User: What surface of the target does this binder cover?

Model: The target is a transcriptional regulator from Methanimicrococcus, possibly just one domain of it. The binder, a 75-residue minibinder, covers a mostly helical patch where hydrophobic side chains lie among charged ones, near the target's C-terminus and its very first residues. All structures and binding effects here are computed, not measured.

User: These are the starting sequences.

Target: MEELAGFVNGSVNRRKVLEILESKGATEPKRVAKIARLIPSATNKILQELEENGLVQKTADGKVELSADGKIIIDYTRAL

Binder: SNGAYEGLATTPIEREILRQIALLVRAAKNKGFTDPAEIEALSLKIVLRAHPDLTGEQKAKAKEMSKAIVADELA

The two are predicted to dock like this:
Amino acid sequence: MEELAGFVNGSVNRRKVLEILESKGATEPKRVAKIARLIPSATNKILQELEENGLVQKTADGKVELSADGKIIIDYTRAL
Amino acid sequence: SNGAYEGLATTPIEREILRQIALLVRAAKNKGFTDPAEIEALSLKIVLRAHPDLTGEQKAKAKEMSKAIVADELA
């Protein structure tokens, strides 16, 4: 759990992307970048990392959203 | 709640797992999950993923802990 908490809480931008998806639900990656005020390539790399860690998933229409694990883990790491 | 489930943890690693499951169950409740079986499965999945080196006996204890915590927290 400490490694997962460090993964989420140790990156301002990773945490910001997770919080955007928590607030907005399924969102296009381009819109995530705009809201986060991040370069699109940096946002896509963060989203890939989050997906590889099972916190984010793609929808059929090309948007991204929190997985069930992602919803739980963002709240768990907020409690720490 | 510190219900009867605290007695399930007898080692330092088991006490850590118990605490983590309790926090995961609360997080699931906060995120609007309501089905006890679903919350049990998700909290167990996440904690086992975070502890990949557990023995089969330790995994069985973690499953027992997740059931007990869910039963107490959603009663």
């Amino acid at each position: 759990m400490e490694e997962l908490a460090g993964f989420v809480n140790g990156s301002v931008n990773r945490r910001k992307v997770l919080e955007i998806l928590e607030s907005k639900g399924a969102t296009e990656p381009k819109r995530v970048a705009k809201i986060a005020r991040l370069i699109p390539s940096a946002t896509n790399k963060i989203l890939q990392e989050l997906e590889e860690n099972g916190l984010v998933q793609k929808t059929a229409d090309g948007k991204v959203e929190l997985s069930a694990d992602g919803k739980i883990i963002i709240d768990y790491t907020r409690a720490l | 709640s510190n219900g009867a489930y605290e007695g399930l943890a007898t080692t330092p690693i088991e006490r850590e797992i118990l605490r983590q499951i309790a926090l995961l169950v609360r997080a699931a409740k906060n995120k609007g999950f309501t089905d006890p079986a679903e919350i049990e499965a998700l909290s167990l999945k996440i904690v086992l993923r975070a502890h990949p080196d557990l023995t089969g006996e330790q995994k069985a204890k973690a499953k027992e802990m997740s059931k007990a915590i869910v039963a107490d927290e959603l009663a």

How do they fit together?

Model: The binder's first helix runs across target I72, D75 and Y76, with binder K31 reaching target E22. Binder F33, in the following loop, rests against target A68, K71 and I72. The second helix meets target M1, N53, A68, D69, I72 and I73. Each variant is compared with the parent, meaning the best design so far, and all substitutions are in the binder.

User: If N30R and A50M were adopted together, would they be worth keeping?

Model: Yes, predicted binding improves. The hydrogen bond from N30 to target D75 becomes a salt bridge with R30. A50 touches target M1, whereas the longer M50 lies against target Y76. Binder R49 also gains contact with target L4, while binder Q20 and L24 leave M1 and binder A27 leaves I72. Charge pairing and extra cover for an aromatic ring are both plausible gains, but neither substitution can be credited alone. This variant becomes the parent.

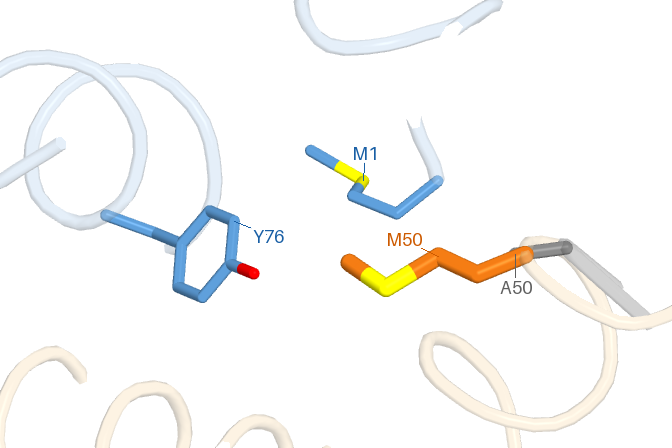
A50M with target M1 and Y76, showing the old side chain in gray, the new one in orange and target residues in blue. In every panel, a dashed line is a polar contact in that particular model; a bond that most other predictions lack is treated as absent in the text.

User: I'd welcome your opinion on whether Q20T with R30D pushes affinity up or down.

Model: Down, and a long way, in the prediction. In the first helix, T20 meets target Y76 more fully than Q20 does, but D30 replaces the salt bridge with a negative charge beside target D75. Binder K31 also ends up near the positive target R78, and binder A27 loses Y76. Repulsion is a likely cause, though the two substitutions are not separated.

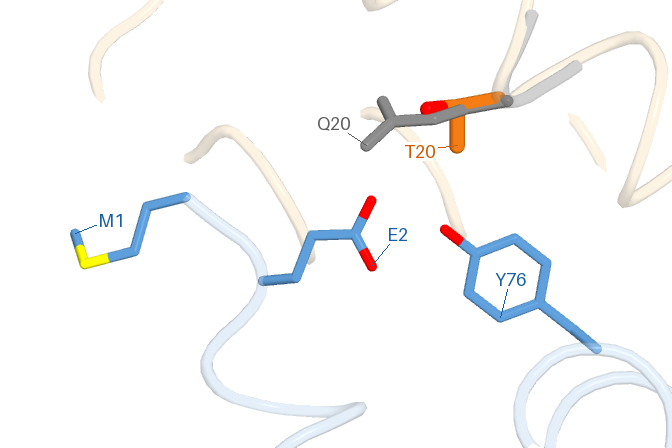
Q20T beside target M1, E2 and Y76.

User: How would you describe the impact of F33W on binding?

Model: Strongly negative, most likely, as modelled. In the parent, this loop phenylalanine nestles against target A68, K71 and I72. With tryptophan, no reliable arrangement of the complex emerges, so its contacts cannot be described. The larger ring system may simply not fit.

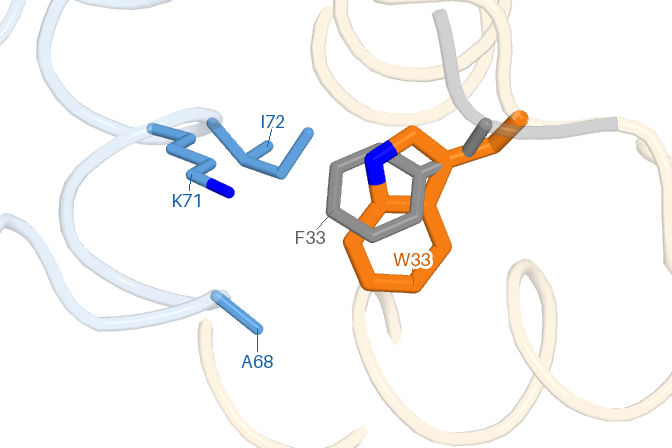
F33W with target A68, K71 and I72.

User: Does the variant with A28G and R49S hold on to the target more tightly?

Model: Seemingly not; its predicted grip loosens greatly. A28 in the first helix touches target I72, while R49 in the second lies against target L4 and hydrogen-bonds to the backbone of target N53. The variant cannot be placed with any certainty. Glycine removes a methyl group and tends to destabilize helices, and serine lacks arginine's reach, so either could be responsible.

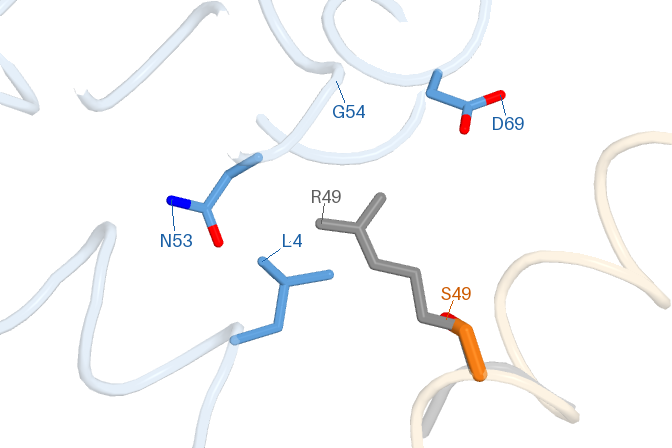
R49S, with the variant laid onto the parent's pose, near target L4, N53 and D69.

User: Is I46R harmful or helpful to the complex?

Model: Harmful, by the prediction. From the second helix, I46 contacts target D69, I72 and I73. Arginine keeps I73, reaches L4, hydrogen-bonds to the N53 backbone and forms a salt bridge with D69. However, it gives up I72, while binder K45 loses its own bridge to D69 and binder R49 trades L4 for closer contact with N53. The arginine seems largely to take over its neighbours' jobs while leaving its own hydrophobic one unfinished.

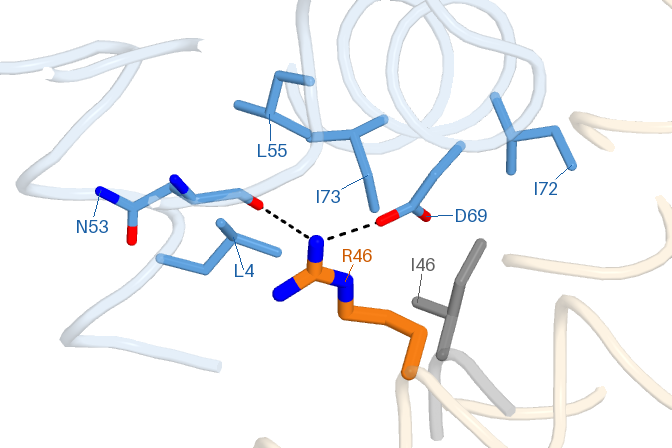
I46R among target L4, N53, D69, I72 and I73.

User: Would M50W be worth adopting for binding purposes?

Model: No, computed binding declines sharply. M50 lies against target Y76, but tryptophan meets target L4 instead, and binder R49 loses its contact there. A flexible methionine apparently settles beside the tyrosine in a way that the bulky, rigid indole does not.

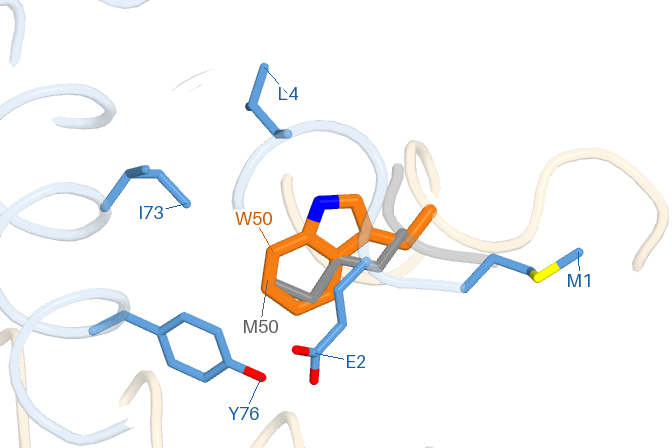
M50W with target M1, E2, L4, I73 and Y76.

User: Do L23A and I46Q together push affinity up or down?

Model: Far down, according to the prediction. Alanine at 23 in the first helix still touches target Y76, with much less side chain to offer. Q46 hydrogen-bonds to target D69 and keeps I73 but loses I72, and the binder shifts on the target. The blame cannot be divided, although this resembles I46R, where a polar replacement also gains a bond to D69, leaves I72 and fares worse.

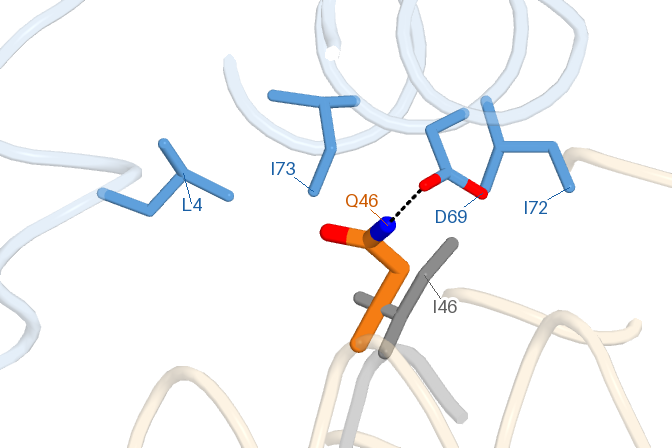
I46Q next to target L4, D69, I72 and I73.

User: What impact would you expect from K31Q?

Model: A positive one on predicted binding. K31, at the end of the first helix, forms a salt bridge with target E22 and lies along target K71 and D75. Glutamine stays against K71 and D75, and hydrogen-bonds to both E22 and D75. Its neutral amide may do better because it links these acids without bringing a positive charge close to K71. This variant is the new parent, carrying N30R, K31Q and A50M.

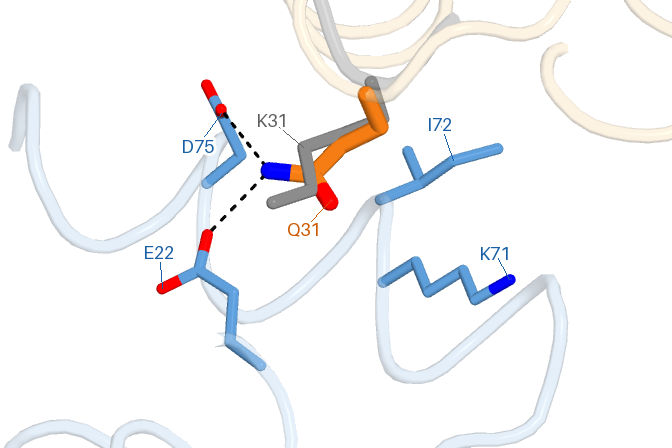
K31Q with target E22, K71, I72 and D75.

User: Does the L24N variant grip the target more tightly?

Model: Seemingly not; the modelled hold is much weaker. L24, in the first helix, sits against target Y76. Asparagine loses that contact and only grazes target I72, and the binder adopts another pose. This suggests that leucine's hydrophobic contact with the ring helps set the binder's position.

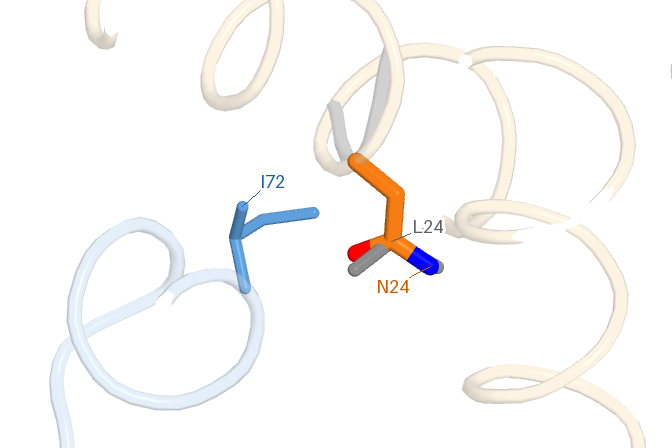
L24N near target I72, with the old binder laid onto the new pose.

User: Would A27E help the complex or harm it?

Model: Harm it badly, the prediction says. A27 is a small first-helix residue lying close against target D75 and Y76. With glutamate there, no dependable pose is found. The longer side chain probably lacks room, and it would also bring a negative charge toward D75.

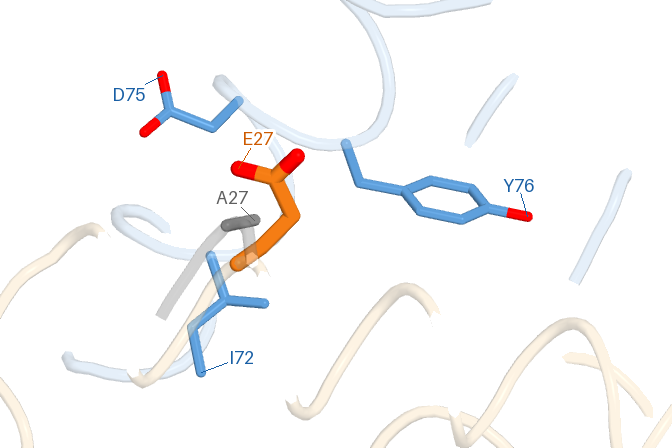
A27E beside target I72, D75 and Y76.

User: If Q20E and L24G were made together, would they be worth keeping?

Model: No, predicted binding falls steeply. Q20 only brushes target E2 and Y76, and glutamate puts a like charge near E2. Glycine at 24 leaves just faint contact with target I72 and Y76. Binder K45 gains contact with target D69 and binder R49 forms a salt bridge to it, evidently without compensating. Repulsion and the missing leucine could both contribute, and the latter agrees with L24N.

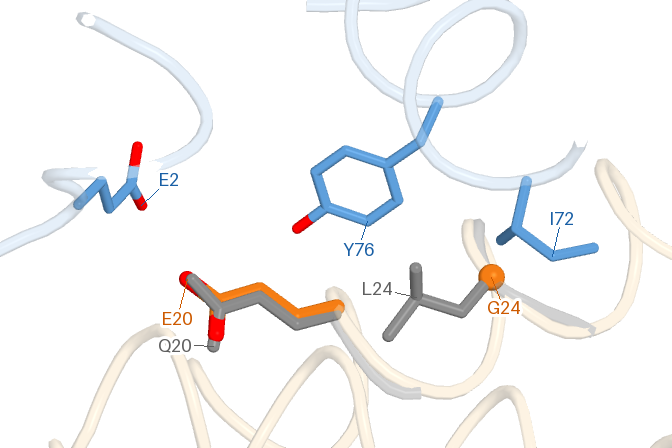
Q20E and L24G with target E2, I72 and Y76.

User: Which way do you think L24T with A27K moves affinity?

Model: Steeply down, as computed. The parent's L24 and A27 both touch target Y76, and A27 also meets target D75. The variant has no trustworthy placement. Lysine might seem a natural partner for D75, yet neither charge tried at 27 succeeds, which would fit a shortage of space. That remains uncertain, because losing L24 could account for this result by itself.

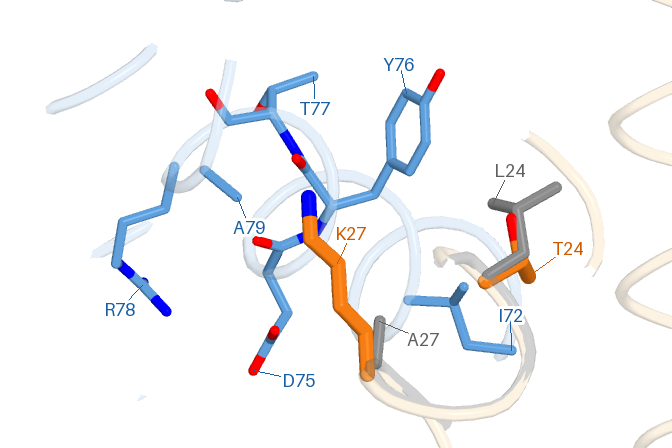
A27K and L24T, with the variant laid onto the parent's pose, near target I72, D75 and Y76.

User: How would you rate the effect of A28Q on binding?

Model: Very negative, in the prediction. Glutamine touches target I72 just as alanine does, while binder Q31 gains contact with I72 and binder Q20 with Y76. But binder A27 leaves Y76, R30 no longer lies closely against D75, and Q31 loses its hydrogen bond to E22. The extra bulk seems to disturb how the first helix sits.

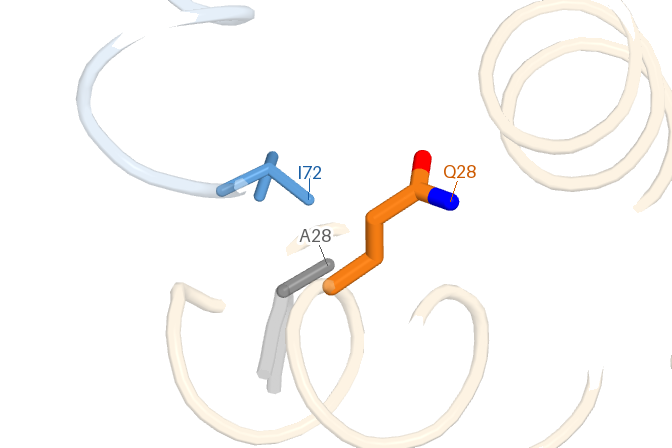
A28Q against target I72.

User: Does the Q31N variant hold the target more firmly?

Model: Seemingly not; its predicted grip loosens. Asparagine keeps the contact with target K71 and the hydrogen bond to target D75, but not the bond to target E22. Binder A27 also loses Y76, and binder R30 fits less closely against D75. The same amide on a chain one carbon shorter appears unable to span both acids.

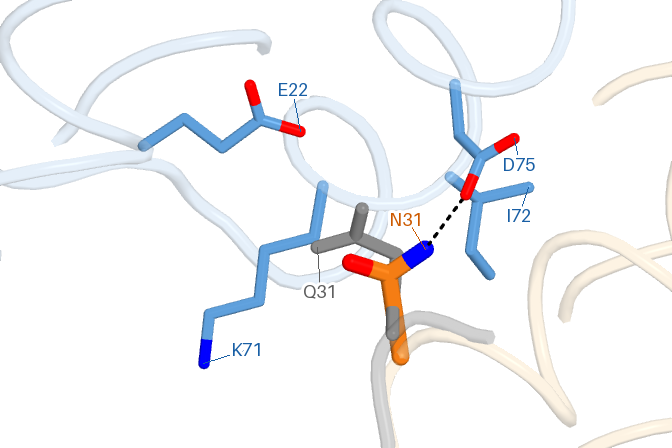
Q31N with target E22, K71, I72 and D75.

User: Is Q31I combined with R49M harmful or helpful?

Model: It is predicted to be very harmful. I31 contacts target K71, I72 and D75 but cannot make glutamine's hydrogen bonds. M49 keeps target L4 but loses the bond to the N53 backbone. Binder K45 gains contact with D69, while R30 loosens against D75 and F33 leaves K71. Both substitutions exchange hydrogen bonding for hydrophobic contact, which probably suits these polar spots poorly, though their separate costs are unknown.

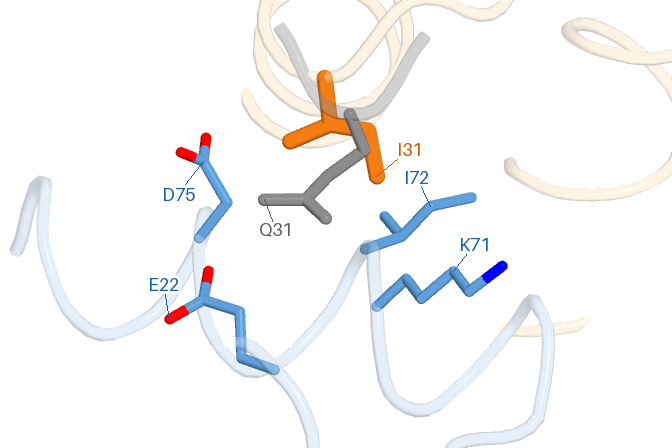
Q31I among target E22, K71, I72 and D75.

User: Would A27G with Q31L be worth keeping?

Model: No, modelled binding drops greatly. G27 loses target D75 and Y76 and only skims I72. L31 gives up the hydrogen bonds to E22 and D75 and turns up against target D69, I72 and I73, with the binder docked differently. Removing both the small close-fitting side chain and the polar anchor may leave the first helix without its usual seat.

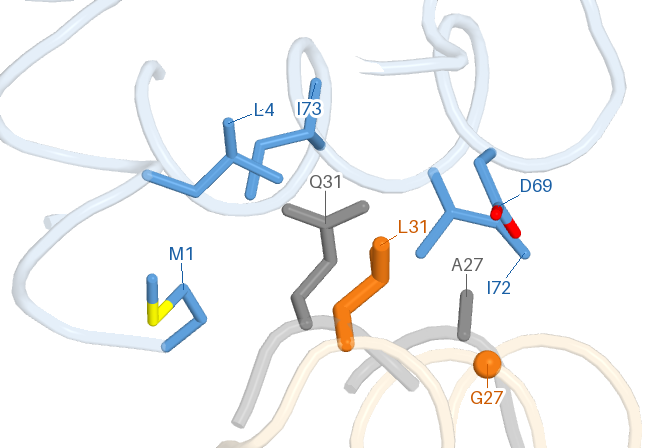
Q31L and A27G, with the old binder laid onto the new pose, near target D69, I72 and I73.

User: Which design comes out best overall?

Model: The one carrying N30R, K31Q and A50M. It is predicted to bind far better than the starting design, and its interface is modelled with confidence.

Final binder: SNGAYEGLATTPIEREILRQIALLVRAAKRQGFTDPAEIEALSLKIVLRMHPDLTGEQKAKAKEMSKAIVADELA

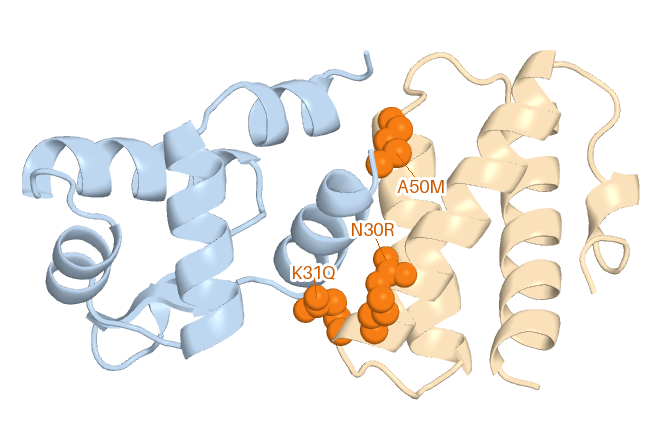
The whole final complex, with the target in pale blue, the binder in pale orange and the side chains that differ from the start as orange spheres.

User: So what does this target want from a binder?

Model: The predictions favor well-fitted hydrophobic cover over target I72 and Y76. Binder L23, L24 and M50 surround Y76, while F33, L42 and I46 gather around I72. Positions 27 and 28 do best as alanine, close against the target's helix.

Around that centre, they favor polar side chains with the right reach: arginine at 30 for target D75, glutamine at 31 to link E22 and D75, lysine at 45 for D69, and arginine at 49 for L4 and the N53 backbone. The support for R30, L23 and R49 comes from combined substitutions, and for L42 and K45 from contacts alone.

They disfavor acids near target D75 or E2, tryptophan at 33 or 50, larger residues or glycine at 27 and 28, polar replacements at 24 or 46, and shorter or purely hydrophobic side chains at 31. A new hydrogen bond or salt bridge is not expected to pay if it costs the cover over I72 and Y76.